# Editing a nanobody against RlpA

The target, probable endolytic peptidoglycan transglycosylase RlpA from Cyanobacteria bacterium HKST-UBA02: MRASHLVPITALALILTASGASAEGGNTDSKSPGKKFSGLAHFYADRLHGKKTASGQPHDREDLVAAHRTLPFGTRVKVKNKRNGKTCVVRINDRGPFGKGVIDVSRAAARKLGFVSHGNTVVDCAVVTDEEPEITL

The starting binder, a 116-residue nanobody: EVQLQASGGGLVQAGGSLRLSCAASRSIRRLAWLGWYRQAPGKQRELVASITSKGNTYYPDSVKGRFAISRDNAENTVYLQMNSLKPEDTAVYYCNTETRSGPSFWGQGTQVTVSS

Structure prediction before any mutation:
């Protein structure tokens, strides 16, 4: 499976030993238009700021970014904090979480979602699929 | 709000090169992220290159080693250098940017056609 030849680099993301033999599959289809998922969200610890993500770009705690196990990098996800109703759109640039959560968001995203003080929350997530390029001249 | 203008597409033979440009209507120094996406007919749009405000880049395996993204903050322009082009690279290419507050902005698409 070719999707997994990048090694996860965050301590927060290493709860599970992922099968290291997982190769990125030959399946290049992104089959997630309108994909929805729900579960526990955490946010990156401050010590992970500047550490390399699975996409190769360093994590920036001030960007609206997130980790997901399988969504293609560059995918945008609308996240709703079920506890307070706040929403935030994040861009996937990392892999994980590998434990029980469904998404790990940046500290900036957690701040917009209102869960920094609690450390985690339950979220509803939907892949953003209705953005269209605009013609501007 | 940021307006983006993409250019540089065209017809090129396999093995050739093209350089796409994406000019921004205001300073790109404060944009958190700029990316190039492509969409072939009947396929979903896919990210093919991105660069952060600090210059860190990303490429999927399908283009790594062949494509190079760069930014010129003085010219408010992001470039995509595409080398060793293959027929599979044929698509409409779009540039996209984000601010730190979260809104994203798209440029118009530019057609790239790679023939054998």
């Amino acid at each position: 499976m070719r999707a997994s030849h990048l090694v996860p680099i965050t301590a927060l993301a290493l709860i599970l030993t992922a099968s290291g033999a997982s190769a990125e599959g030959g399946n290049t289809d992104s089959k997630s238009p309108g994909k929805k998922f729900s579960g526990l969200a955490h946010f990156y610890a401050d010590r992970l700021h500047g550490k390399k993500t699975a996409s190769g770009q360093p994590h920036d705690r001030e960007d609206l970014v997130a980790a997901h196990r399988t969504l293609p990098f560059g995918t945008r996800v609308k996240v709703k904090n079920k506890r307070n109703g706040k929403t935030c759109v994040v861009r996937i640039n990392d892999r994980g979480p590998f434990g029980k959560g469904v998404i790990d968001v940046s500290r900036a995203a957690a701040r917009k979602l209102g869960f920094v003080s609690h450390g985690n929350t339950v979220v509803d997530c939907a892949v953003v699929t209705d953005e269209e390029p605009e013609i501007t001249l | 709000e940021v307006q983006l203008q993409a250019s540089g597409g065209g017809l090129v033979q396999a093995g050739g090169s093209l350089r796409l440009s994406c000019a921004a209507s205001r300073s790109i120094r404060r944009l958190a992220w700029l990316g190039w996406y492509r969409q072939a007919p009947g396929k979903q749009r896919e990210l093919v290159a991105s660069i952060t405000s600090k210059g860190n880049t990303y490429y999927p395996d399908s283009v790594k080693g062949r494509f190079a993204i760069s930014r010129d903050n003085a010219e408010n322009t992001v470039y995509l250098q595409m080398n060793s082009l293959k027929p599979e690279d044929t698509a409409v290419y779009y540039c996209n940017t984000e601010t730190r507050s979260g809104p994203s902005f798209w440029g118009q698409g530019t057609q790239v056609t790679v023939s054998s």

Numbering runs sequentially along each chain rather than following an antibody scheme. Every structure here was predicted, and every verdict on binding was computed from those models, not measured.

The site was rich in charge. The target offered acidic Asp60, Glu62 and Asp63 on a loop, basic Arg76 and Arg91 on strands, and a neutral patch around Ser55, Gln57 and Phe73. Each variant was built on, and compared with, the best design so far, the incumbent.

## Glycine 102 to threonine, serine 104 to aspartate

We began in the binder's CDR3, changing glycine 102 to threonine and serine 104 to aspartate. Gly102 had grazed the target's Leu64, and Ser104 its Arg76.

Predicted binding was much weaker, with no reliable pose. The loop may have needed glycine's flexibility, or the new charge may have sat badly near the target's acidic tail. The pairing left both possibilities open.

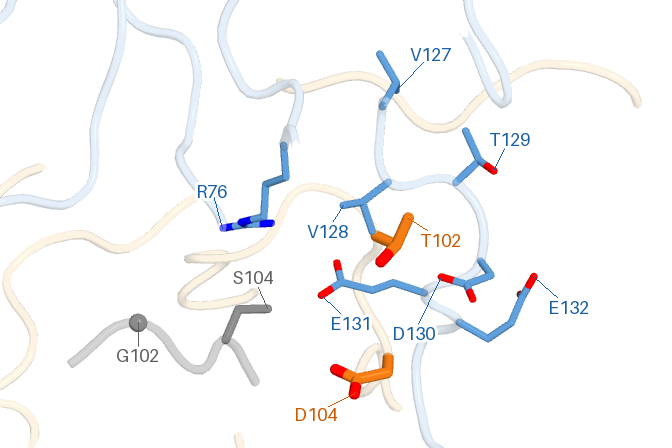
Positions 102 and 104 overlaid on the incumbent's pose near target Arg76 and Glu131, with old side chains gray, new ones orange and target residues blue. Here and below, any dashes link polar atoms that lie close in one sampled model; the text counts only contacts that most of the models share.

## Serine 50 to arginine, arginine 100 to histidine

This variant changed serine 50 to arginine and arginine 100 to histidine. In CDR2, Ser50 had hydrogen-bonded to the target's Gln57. In CDR3, Arg100 had formed salt bridges with Asp60 and Asp63 and bonded to Glu62's backbone.

The pair was predicted to weaken binding greatly, and no convincing complex emerged. Histidine, shorter and mostly neutral, probably served the acidic loop poorly, though a bulky arginine at 50 could also have interfered.

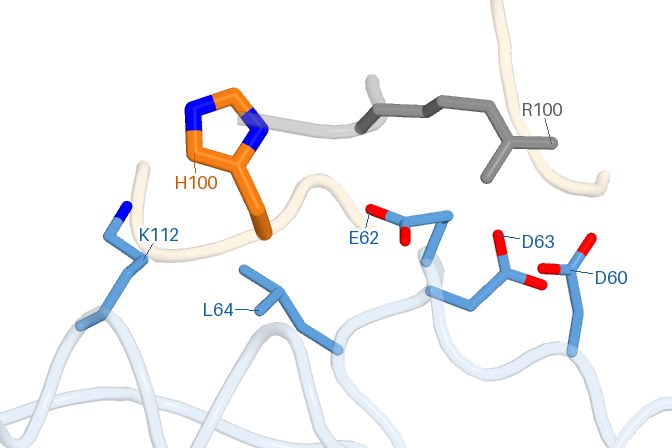
Arginine 100 to histidine, overlaid beside target Asp60, Glu62 and Asp63.

## Serine 50 to asparagine, tyrosine 58 to histidine

Next came serine 50 to asparagine with tyrosine 58 to histidine, both in CDR2. Ser50 had its bond to the target's Gln57, while Tyr58 lay against Ser55, Gln57 and Phe73.

Predicted binding was far weaker, and the placement was uncertain. A smaller ring may have covered the patch less well, but neither edit was isolated.

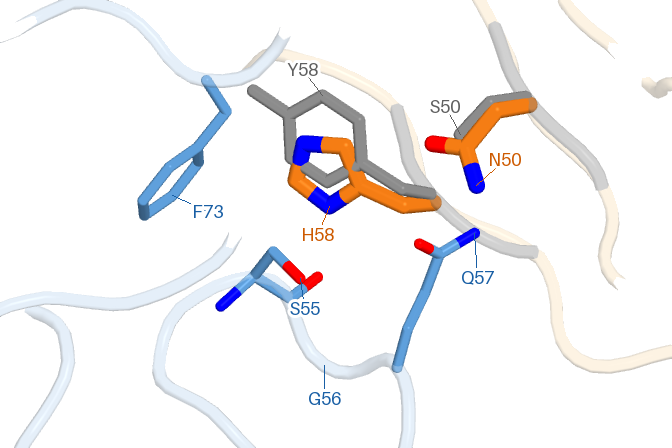
Serine 50 to asparagine and tyrosine 58 to histidine, overlaid near target Ser55, Gln57 and Phe73.

## Lysine 54 to serine

Changing lysine 54 to serine replaced a CDR2 residue that had formed a salt bridge with the target's Asp60.

Predicted binding was about the same, so the starting design remained the incumbent. The pose shifted and Ser54 made no lasting contact. The bridge apparently contributed little, as is common for solvent-exposed charge pairs.

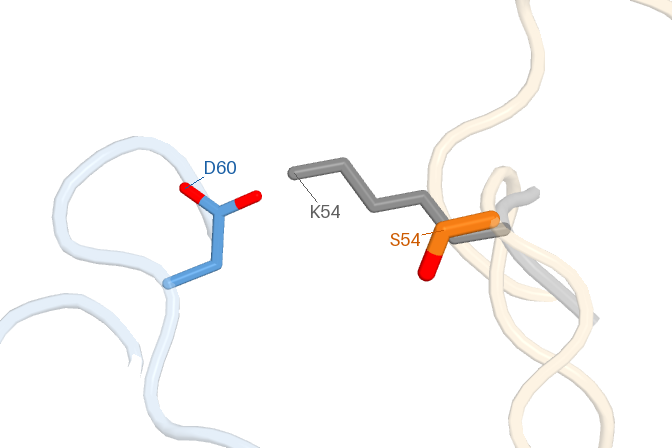
Lysine 54 to serine, with target Asp60.

## Tryptophan 33 to asparagine

In CDR1 we changed tryptophan 33 to asparagine. The large ring had rested against the target's Arg91.

Predicted binding was stronger, and this variant became the incumbent. Asn33 still touched Arg91, but the pose moved, and the binder's Ser104 replaced its Asn96 as a hydrogen-bond partner for the target's Arg76. A smaller, polar residue plausibly let the nanobody settle better on this charged surface.

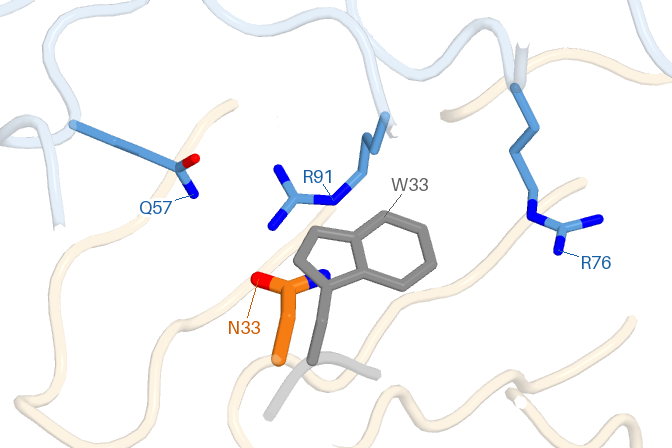
Tryptophan 33 to asparagine, with target Gln57, Arg76 and Arg91.

## Asparagine 33 to proline

At the same position we then changed asparagine 33 to proline, replacing the amide that lay against the target's Arg91.

This was predicted to weaken binding sharply, leaving no dependable pose, and Asn33 stayed. Proline restricts the backbone and lacks its hydrogen-bond donor, so it may have distorted CDR1.

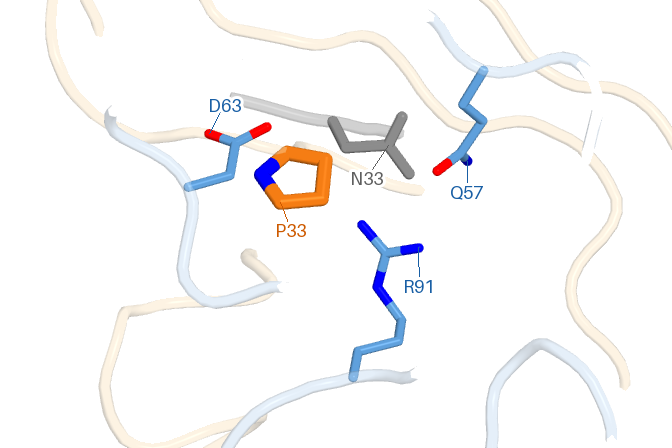
Asparagine 33 to proline, overlaid near target Gln57, Asp63 and Arg91.

## Threonine 57 to glutamine

The next edit was threonine 57 to glutamine in CDR2. The binder's Thr57 had only brushed the target's Gln57.

Predicted binding was essentially unchanged, and the edit was dropped. Despite a shifted pose, the longer side chain made the same faint contact, suggesting a peripheral position.

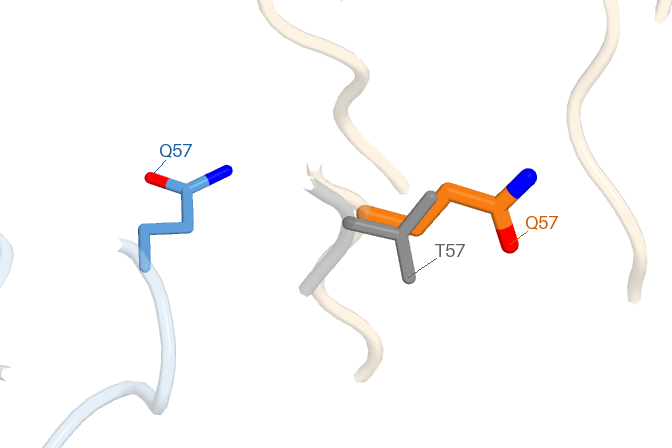
Binder threonine 57 to glutamine, with target Gln57.

## Alanine 32 to serine, serine 50 to isoleucine

This variant combined alanine 32 to serine with serine 50 to isoleucine. Ala32, in CDR1, had skimmed the target's Asp63, and Ser50 had hydrogen-bonded to Gln57.

Together they were predicted to strengthen binding, and both were carried forward. In a shifted pose, Ile50 leaned on the target's Arg91, while Asn33 left Arg91 and bonded to Asp63. Ser32 still only skimmed Asp63. The binder's Tyr37 and Asn56 lost hydrogen bonds to Gly74 and Gln57, respectively.

Isoleucine may have suited the hydrocarbon stem of Arg91, freeing Asn33 for a polar partner, but neither edit could be credited alone.

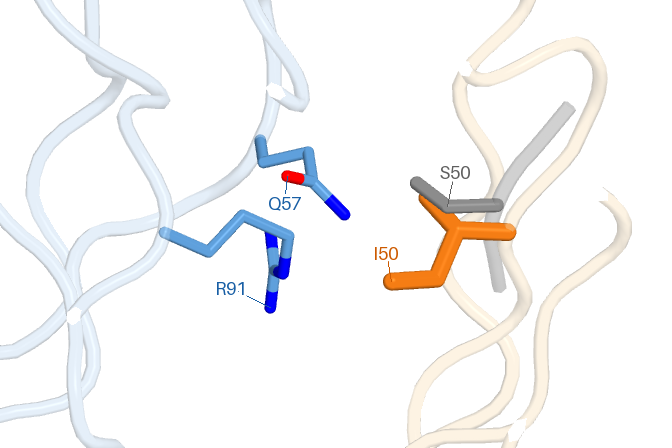
Serine 50 to isoleucine, with target Gln57 and Arg91.

## Arginine 29 to serine

We then changed arginine 29 to serine, at a CDR1 position with no persistent target contact.

Predicted binding stayed about level, and Arg29 was retained. The pose shifted, but serine found no partner either.

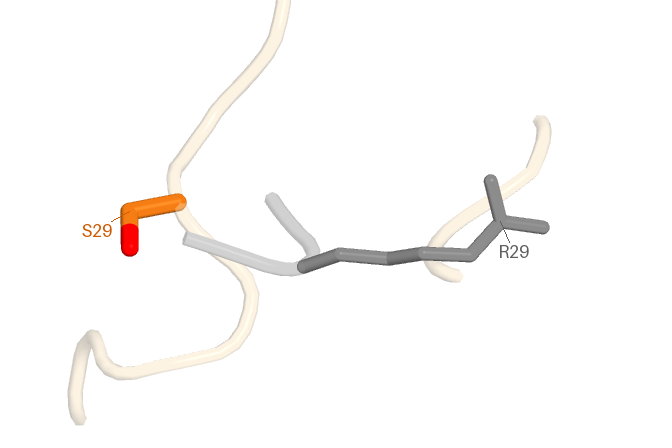
Arginine 29 to serine, with no target residue near enough to draw.

## Leucine 31 to phenylalanine

Nearby, we changed leucine 31 to phenylalanine. Leu31 had also made no regular contact with the target.

Predicted binding was stronger, giving a new incumbent. Phe31 stayed off the target too, but the pose adjusted, and the binder's Ser32 and Ser101 gained hydrogen bonds to Asp63 and Glu62, respectively. The effect was presumably indirect, with the ring perhaps bracing the binder's loops.

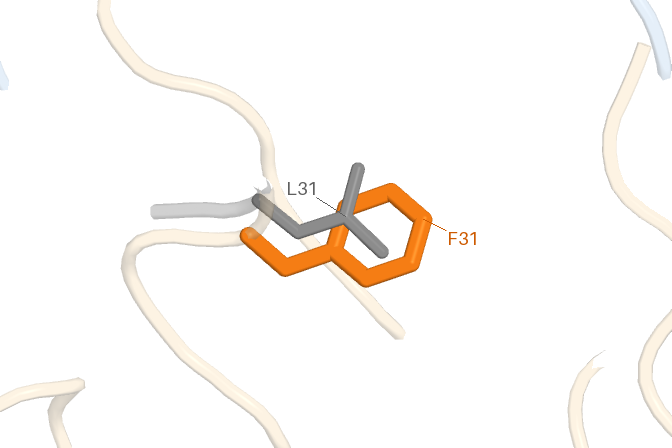
Leucine 31 to phenylalanine, with no target residue in drawing range.

## Glutamate 98 to aspartate

Changing glutamate 98 to aspartate shortened a CDR3 side chain by one carbon. Glu98 had formed salt bridges with both Arg76 and Arg91 of the target.

Predicted binding was much weaker, with no credible pose. Since the charge was preserved, the likely problem was reach: aspartate may have been too short to engage both arginines.

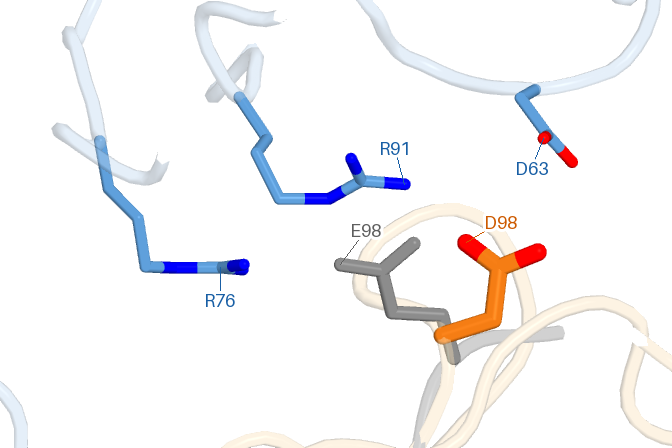
Glutamate 98 to aspartate, overlaid near target Asp63, Arg76 and Arg91.

## Arginine 29 to serine, alongside Phe31

We tried arginine 29 to serine again, now with Phe31 present. Arg29 still had no stable target contact.

This time the edit was predicted to weaken binding, and it was discarded. Ser29 found no partner and the pose moved. The binder's Lys54 regained its bridge to Asp60, but Ser32 lost its bond to Asp63 and Ser101 lost its bonds to Glu62's backbone. Arg29 may have helped position the loops in this background, though its own contacts offered no explanation.

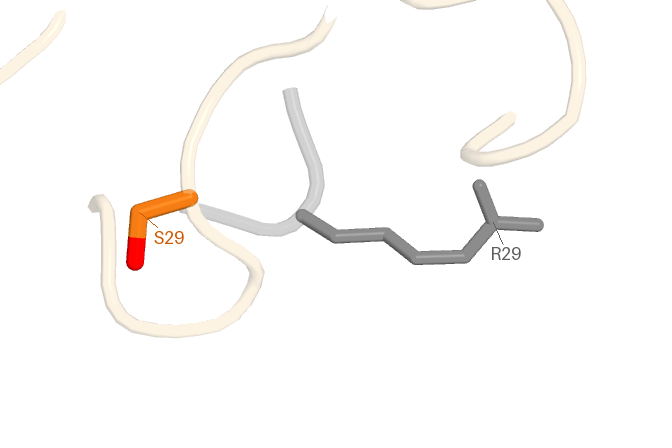
Arginine 29 to serine in the Phe31 background, with no target residue close enough to show.

## Arginine 100 to serine, phenylalanine 105 to threonine

In CDR3 we paired arginine 100 to serine with phenylalanine 105 to threonine. Arg100 had bridged to the target's Asp60 and rested on Glu62, whereas Phe105 had just reached Ile135.

Predicted binding was far weaker, and no trustworthy pose was found. Losing the positive charge was a plausible cause, consistent with the histidine variant, but both times a second edit came along.

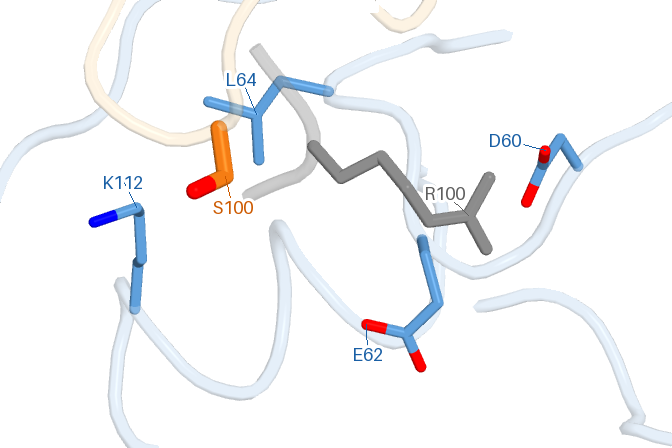
Arginine 100 to serine, overlaid near target Asp60, Glu62 and Leu64.

## Threonine 52 to asparagine

In CDR2 we changed threonine 52 to asparagine. Thr52 had lightly touched the target's Gln57.

The edit was predicted to strengthen binding and joined the incumbent. Asn52 grazed both Gln57 and Pro58, and the binder's Asn56 recovered its backbone hydrogen bond to Gln57. Asparagine often stabilizes turns, so it may have helped align this loop.

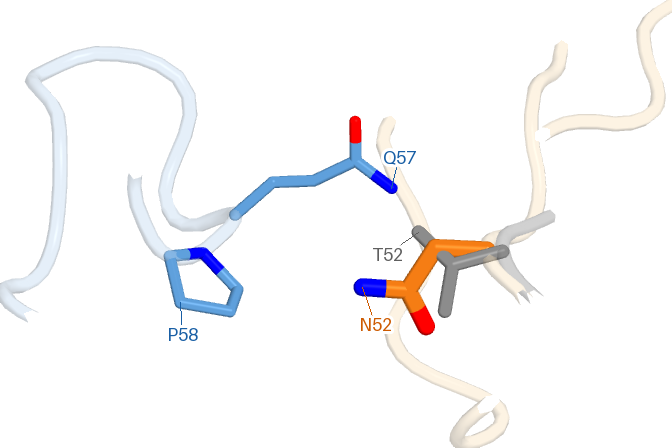
Threonine 52 to asparagine, with target Gln57 and Pro58.

## Asparagine 33 to tryptophan, isoleucine 50 to serine

Changing asparagine 33 to tryptophan and isoleucine 50 to serine restored two starting residues. Asn33 had bonded to the target's Asp63, and Ile50 had pressed against Arg91.

Predicted binding was much weaker, without a well-defined pose, so both reversions were rejected. The original pair may no longer have fitted the rearranged interface, although the blame could not be divided.

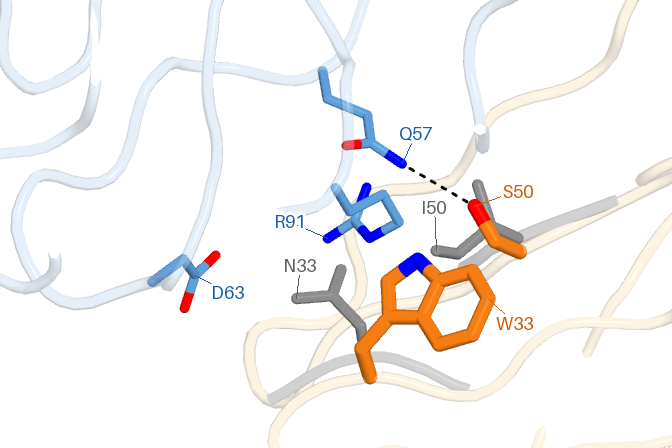
Asparagine 33 to tryptophan and isoleucine 50 to serine, overlaid near target Gln57, Asp63 and Arg91.

## Tyrosine 58 to leucine

We changed tyrosine 58 to leucine on its own. The ring had spanned the target's Ser55, Gln57 and Phe73.

This was predicted to weaken binding greatly, and the incumbent stood. Leu58 reached only Ser55, and the binder's Asn56 lost its backbone bond to Gln57. The patch seemed to need tyrosine's broad, flat surface, which would also fit the earlier histidine result.

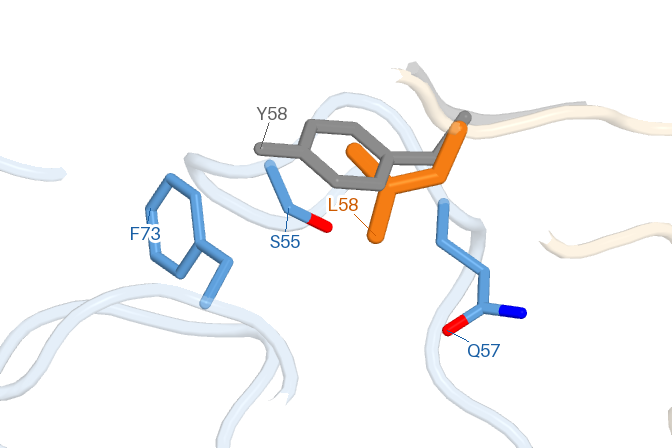
Tyrosine 58 to leucine, with target Ser55, Gln57 and Phe73.

## The resulting design

The best design was the variant that introduced Asn52: EVQLQASGGGLVQAGGSLRLSCAASRSIRRFSNLGWYRQAPGKQRELVAIINSKGNTYYPDSVKGRFAISRDNAENTVYLQMNSLKPEDTAVYYCNTETRSGPSFWGQGTQVTVSS

It carried five edits: leucine 31 to phenylalanine, alanine 32 to serine, tryptophan 33 to asparagine, serine 50 to isoleucine and threonine 52 to asparagine. Its modelled interface was confident, and predicted binding was much stronger than at the start.

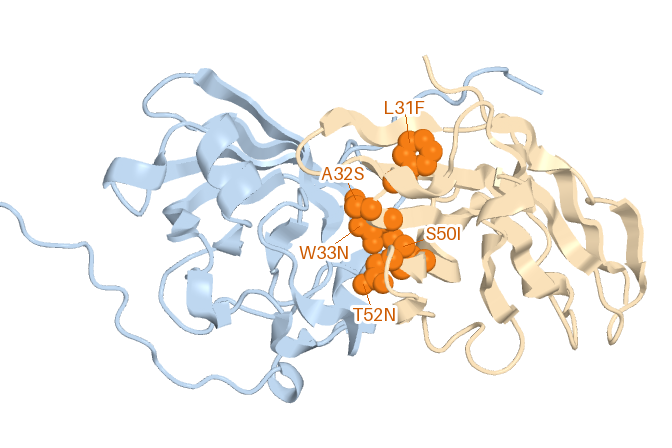
The final complex, target pale blue and binder pale orange, with side chains that differ from the start as orange spheres.

## What this target wants

At the target's Arg76 and Arg91, the predictions favored a full-length glutamate at binder position 98, supported by Ser104 bonding to Arg76 and a hydrophobic Ile50 against Arg91. At the acidic loop they favored Arg100 for Asp60, small polar residues at 32 and 33 for Asp63, and Ser101 for Glu62. At the neutral patch they favored tyrosine at 58, with Asn52 and Asn56 alongside.

Phe31 and Arg29 appeared to help indirectly. Framework residues Arg45, Leu47, Trp106 and Gln108 completed the modelled interface but were never varied.

The predictions argued against shortening Glu98, putting leucine at 58 or proline at 33, and restoring Trp33 with Ser50. Less directly, since these edits came in pairs, they also discouraged replacing Arg100 or changing Gly102 and Ser104 together.